Researcher: How does a small protein grip a surface that mixes exposed aromatic rings with hydroxyls and charges, where any polar group it covers must give up water? The target is dynein axonemal light chain 1: MAKATTIKEALARWEEKTSQKPSEAREIKLYAQIPPIEKMDASLSTLSNCEKLSLSTNCIEKIANLNGLKNLRILSLGRNNIKNLNGLEAVGDTLEELWISYNFIEKLKGIHVMKKLKILYMSNNLVKDWAEFVKLAELPCLEDLVFVGNPLEEKHSAEGNWVEEATKRVPKLKKLDGTPVIKEDEEEDN

The starting design is a 63-residue minibinder: MSAIEELIESFFKYIENKPVPNEDDVLHLFFEFIEENGIKLSDDELQDAVDEVVERWEEERKR

Here is the predicted structure of the unmutated complex.
Amino acid sequence: MAKATTIKEALARWEEKTSQKPSEAREIKLYAQIPPIEKMDASLSTLSNCEKLSLSTNCIEKIANLNGLKNLRILSLGRNNIKNLNGLEAVGDTLEELWISYNFIEKLKGIHVMKKLKILYMSNNLVKDWAEFVKLAELPCLEDLVFVGNPLEEKHSAEGNWVEEATKRVPKLKKLDGTPVIKEDEEEDN
Amino acid sequence: MSAIEELIESFFKYIENKPVPNEDDVLHLFFEFIEENGIKLSDDELQDAVDEVVERWEEERKR
């Protein structure tokens, strides 16, 4: 049975490959470790200069140990085993982009802590209720959403009303699923 | 062309008409591709292929 790669081990491999010290780096890519990372452990807290962290394509279940990443703007957690957003509060004041597609998220409890989030990519999760979706309206800066592949989107796309119903509920969106959102008050005056 | 290079070329041909908005999508499609085609790679070969897929995909996004 192969044991999981630890964050410490992944960072050591990354340092050897890039010749950069993790504590000084602004961008750190730890995607697709072999064997996969299973835990976001305390080694992450040393990444105080990191502005972009990718942990994509691992086997992470719980978001944790982000409290030392005081400059983090972009976090990739796509293709993991994440079921909820607990743990993101540590970066809620700084994070501008969250890439968390291909997980098992059903509920958006806690999303309101993301004060600067402009871009949310969360395709292929398990959100099925408008009651959860409307929580995205609480995000003061959200402009760009990718939501395709959630049960809610699939149902309403089959009914032909996904874009209309989504943009009604989150009216500040400028982009949805890769397509600009056209709004009535953006027309020229005659 | 090496076997890894042939795999990478086949993969990019497979996705040429698919939406690939970001890193998570390219990785999703790559792992799906190798599983569906029964491709077996050593750990080192898999790591090399993943790195090349991401690097090439990032380069193509710039141009």

Modeller: Its second and third helices make most of the contacts. All structures and binding outcomes here come from computation, not measurement.

Researcher: The binder's Leu27, in the second helix, rests against the target's Tyr31. Is predicted binding lost with asparagine in place of Leu27?

Modeller: Yes, it declines. Asparagine hydrogen-bonds to the target's Ser56 but gives up the ring contact, apparently a poor trade.

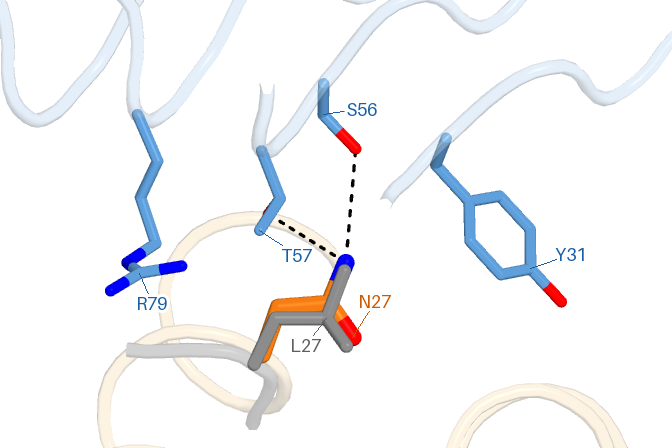
Asparagine (orange) in place of Leu27 (gray), with the target's Tyr31 and Ser56 in blue. Dashes in these pictures mark polar contacts in a single prediction; the text counts only contacts that most of the models share.

Researcher: Is the candidate with lysine in place of Leu27 expected to bind worse than the baseline?

Modeller: Yes, far worse, and no reliable bound arrangement emerges. A positive charge may be unwelcome near the target's Arg79.

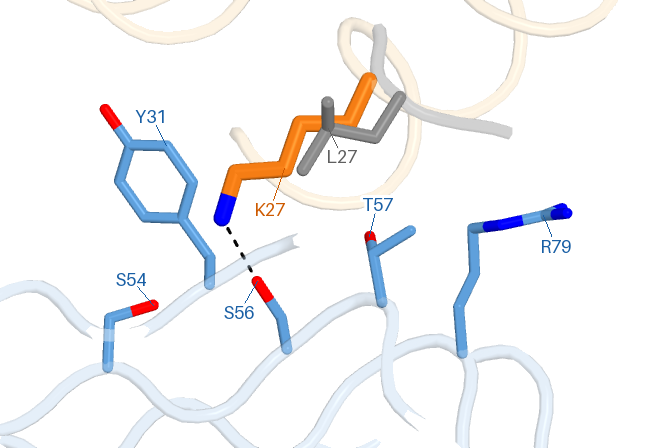
Lysine in place of Leu27, with the target's Tyr31, Ser56 and Arg79.

Researcher: Is it a worse binder with glutamine in place of Leu27?

Modeller: No, it is predicted to bind far better, and becomes the baseline. Glutamine keeps the target's Tyr31 contact and hydrogen-bonds to its Ser56 and Thr57. One carbon longer than asparagine, it seems able to serve both ring and hydroxyls. The binder's Glu23 also gains a salt bridge to the target's Lys52.

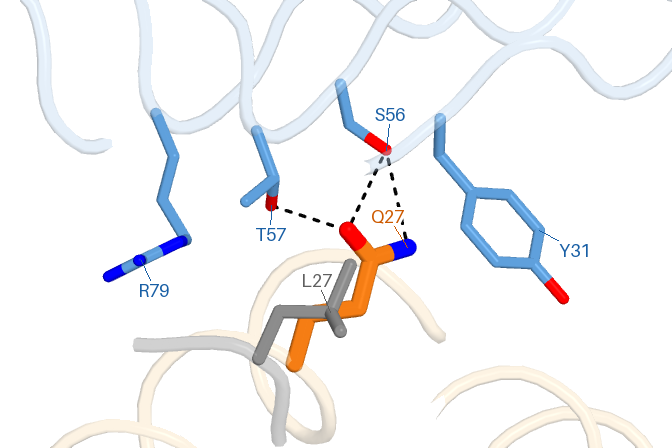
Glutamine in place of Leu27, with the target's Tyr31, Ser56 and Thr57.

Researcher: The binder's Val54, in the third helix, also touches the target's Tyr31. What's the verdict on tyrosine in place of Val54?

Modeller: Unfavorable: much weaker predicted binding. The ring meets the target's Lys29 and Tyr31, but the binder's Glu23 loses its salt bridge and its Asp24 loses a bond to the target's Ser56. Despite new hydrogen bonds elsewhere, the bulk probably disturbs the polar network.

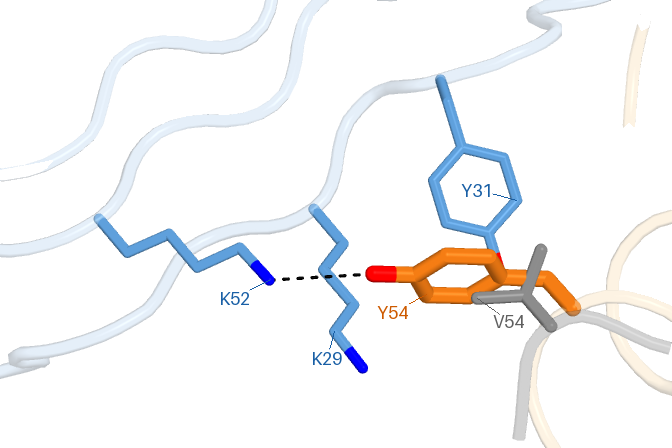
Tyrosine in place of Val54, with the target's Lys29, Tyr31 and Lys52.

Researcher: The binder's Asp24, in the second helix, hydrogen-bonds to the target's Ser56, Ser76 and Gly78 backbone, and touches its Trp99. Is tyrosine in place of Asp24 predicted to bind more strongly?

Modeller: No, far more weakly, with no dependable pose. A large ring probably cannot stand in for a compact carboxylate that accepts several hydrogen bonds.

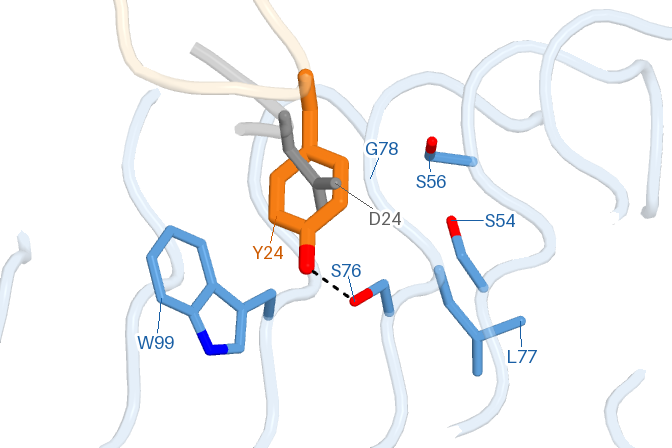
Tyrosine in place of Asp24, with the target's Ser56, Ser76, Gly78 and Trp99.

Researcher: The binder's loop residue Asn22 lies against the target's Trp99 and Tyr121. Does tryptophan in place of Asn22 make a stronger binder or a weaker one?

Modeller: A much weaker one, by prediction. Tryptophan touches the target's Tyr121, Val146 and Gly178, but the binder shifts, losing the Glu23 salt bridge and Asp24's bond to the target's Ser56. Accommodating the ring seems to cost more than it returns.

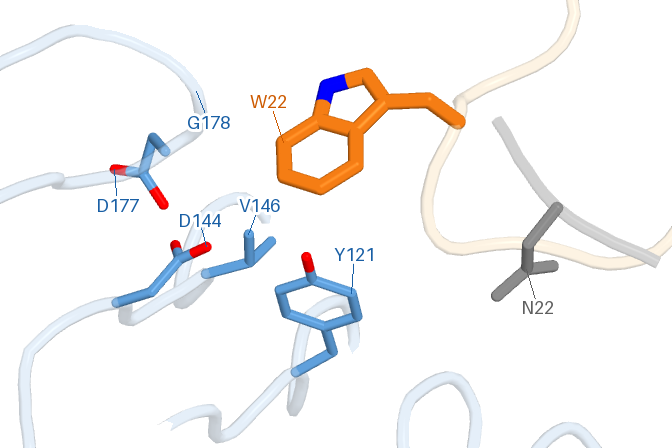
Tryptophan in place of Asn22, the old binder overlaid on the new pose, with the target's Tyr121, Val146 and Gly178.

Researcher: The binder's His28, in the second helix, contacts the target's Arg79 and Tyr102, hydrogen-bonding to the arginine. Is binding lost with tyrosine in place of His28?

Modeller: Yes, predicted binding drops sharply. Tyrosine touches both residues but lacks the hydrogen bond, suggesting that histidine's ring nitrogen matters.

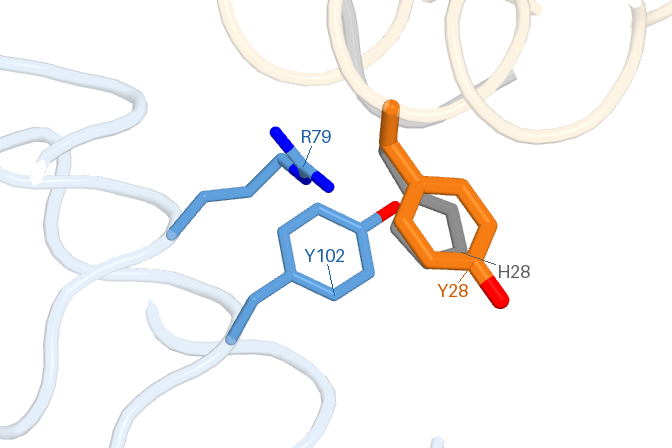
Tyrosine in place of His28, with the target's Arg79 and Tyr102.

Researcher: The binder's Asp51, in the third helix, forms a salt bridge with the target's Lys17 and a hydrogen bond with its Tyr31. Is the candidate with serine in place of Asp51 worse than the baseline?

Modeller: Yes, it is computed to be worse. Serine only grazes those partners, presumably lacking both the reach and the charge.

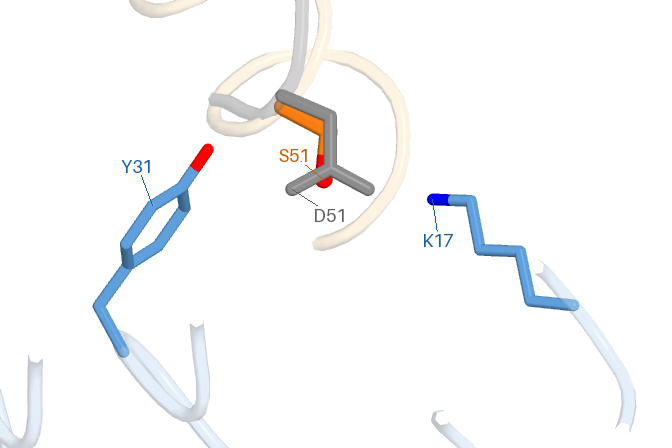
Serine in place of Asp51, with the target's Lys17 and Tyr31.

Researcher: The binder's Asp25, in the second helix, hydrogen-bonds to the target's Tyr102. Is it a worse binder with tyrosine in place of Asp25?

Modeller: Yes, far worse in the model. Tyrosine hydrogen-bonds to the target's Ser101 and Ser123 and meets its Tyr102 and Tyr121, while the binder's Asp51 loses its hydrogen bond. These contacts don't readily explain so large a drop.

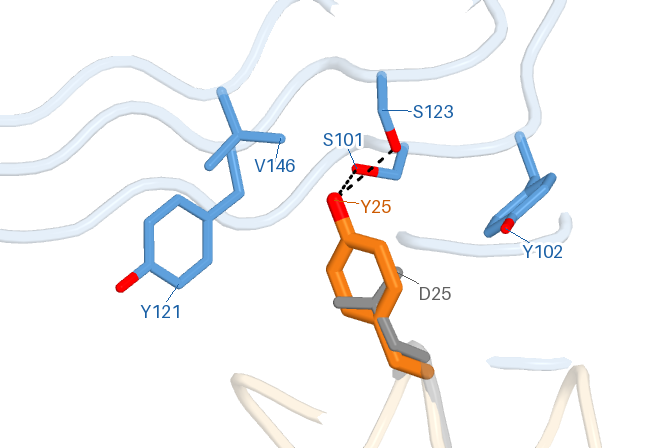
Tyrosine in place of Asp25, with the target's Ser101, Tyr102, Tyr121 and Ser123.

Researcher: The binder's Gln27 spans the target's Tyr31, Ser56 and Thr57. What's the verdict on glycine in place of Gln27?

Modeller: Unfavorable: far weaker predicted binding, with no trustworthy pose. Glycine has no side chain for those contacts and may also loosen the helix.

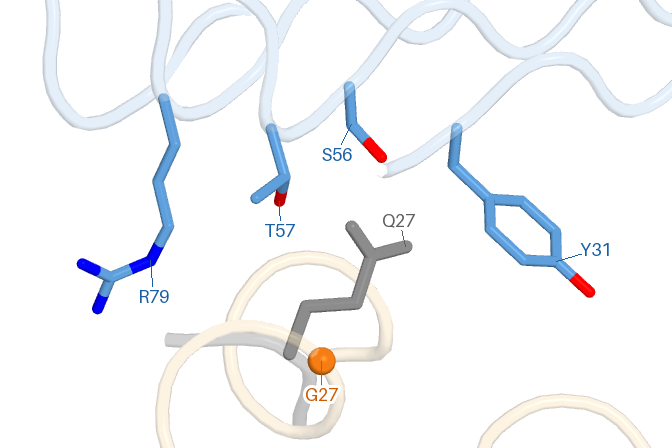
Glycine in place of Gln27, with the target's Tyr31, Ser56 and Thr57.

Researcher: Back to the binder's Asp24, among the target's serines. Is leucine in place of Asp24 predicted to bind more strongly?

Modeller: No, far more weakly, and the binder finds no convincing placement. Leucine is nearer aspartate's size than tyrosine is, so the likely shared problem is losing the carboxylate.

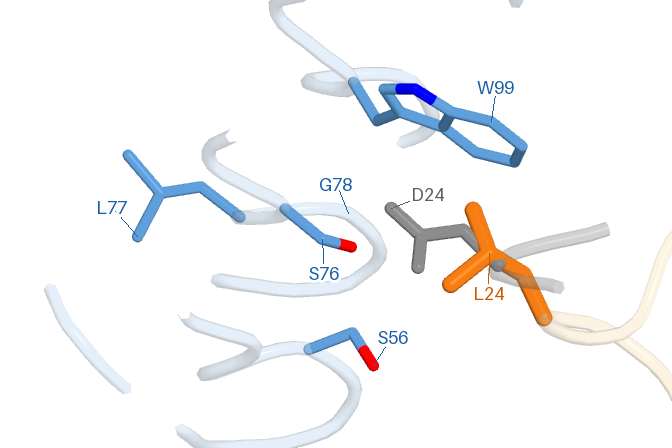
Leucine in place of Asp24, with the target's Ser56, Ser76 and Gly78.

Researcher: The binder's Leu46, in the third helix, leans on the target's Ile34. Does alanine in place of Leu46 make a stronger binder or a weaker one?

Modeller: A weaker one, as modelled. Alanine makes no lasting target contact, probably being too short for this hydrophobic patch.

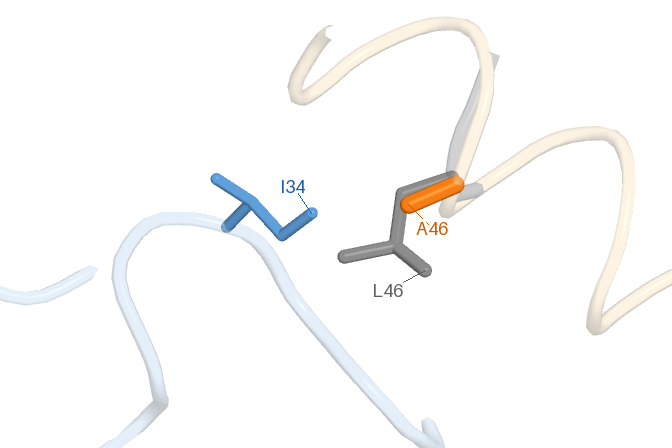
Alanine in place of Leu46, with the target's Ile34.

Researcher: Is binding lost with isoleucine in place of Gln27, whose amide bonds to the target's Ser56 and Thr57?

Modeller: Yes, predicted binding falls steeply. Isoleucine touches the target's Tyr31 and Thr57 but cannot hydrogen-bond to them, and the binder loses contacts with the target's Trp99 and Arg79. As with leucine, packing alone seems a poor substitute.

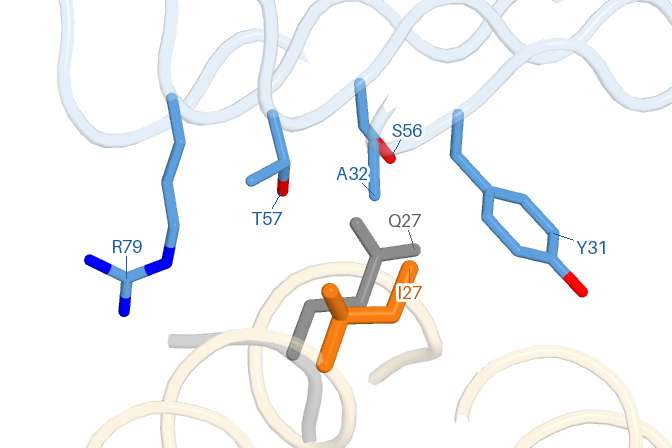
Isoleucine in place of Gln27, with the target's Tyr31, Ser56 and Thr57.

Researcher: The binder's loop residue Pro21 touches the target's Val146. Is the candidate with tyrosine in place of Pro21 worse than the baseline?

Modeller: No, it is predicted to be better, and becomes the baseline. The ring covers the target's Val146, Val148, Asp177 and Gly178. That broader packing probably outweighs the loss of the binder's Asp25 hydrogen bond.

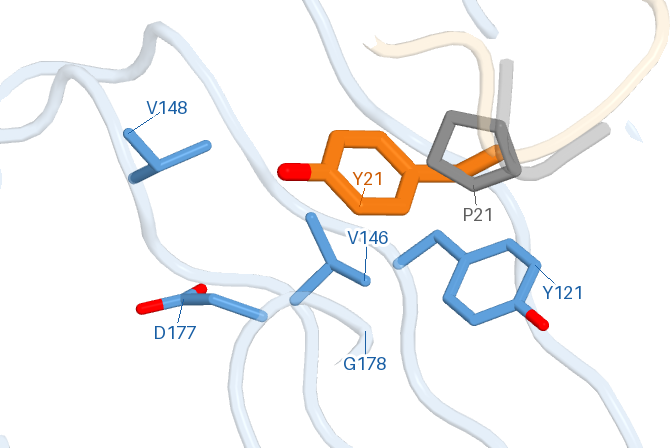
Tyrosine in place of Pro21, with the target's Val146, Val148, Asp177 and Gly178.

Researcher: The binder's Pro19, in the same loop, has no consistent target contact. Is it a worse binder with lysine in place of Pro19?

Modeller: No, predicted binding is about the same, so the baseline stays. Lysine hydrogen-bonds to the target's Thr179 and Asp177 backbone, but such peripheral bonds may merely replace bonds to water.

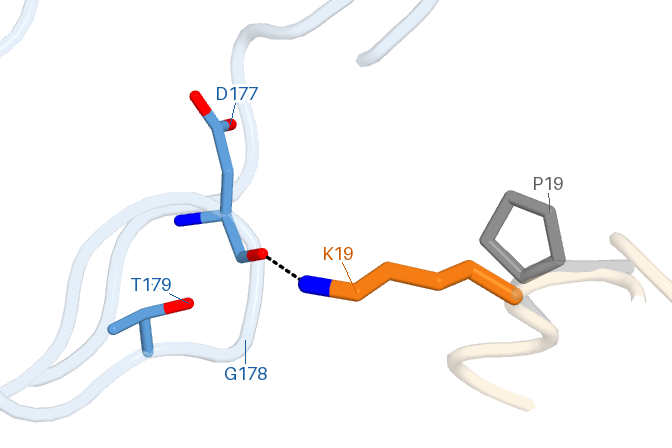
Lysine in place of Pro19, with the target's Asp177 and Thr179.

Researcher: Which design comes out best overall?

Modeller: The one carrying Tyr21 and Gln27, with a confidently modelled interface and far better predicted binding than the start: MSAIEELIESFFKYIENKPVYNEDDVQHLFFEFIEENGIKLSDDELQDAVDEVVERWEEERKR

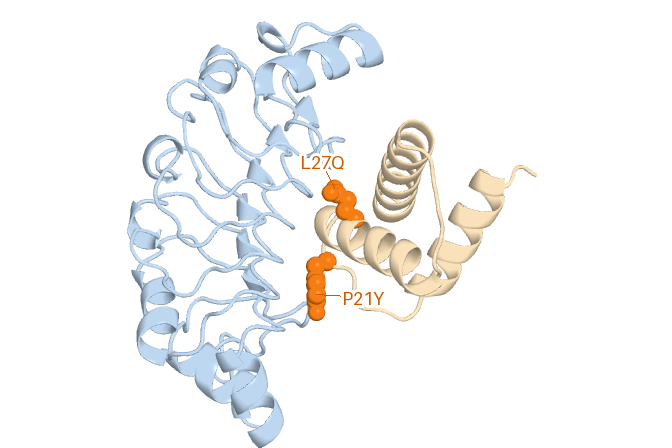
The final complex, target pale blue and binder pale orange, with the changed side chains as orange spheres.

Researcher: So what does this target want from a binder?

Modeller: The predictions favor a precisely fitted polar center. The binder's Asp24 supplies a carboxylate for the target's Ser56 and Ser76, its Gln27 an amide long enough to join the target's Tyr31, Ser56 and Thr57, and its His28 a hydrogen bond to the target's Arg79. Around that center, they favor an acid at binder position 51 for the target's Lys17, a sizeable hydrophobic side chain at 46 for the target's Ile34, and a ring at 21 over the target's Val146 and Val148.

They disfavor hydrophobic side chains at binder positions 24 and 27, lysine or shorter residues at 27, and the large aromatics tried at 22, 25, 28 and 54. Extra contacts alone do not mean stronger predicted binding, especially when they disturb the central hydrogen bonds.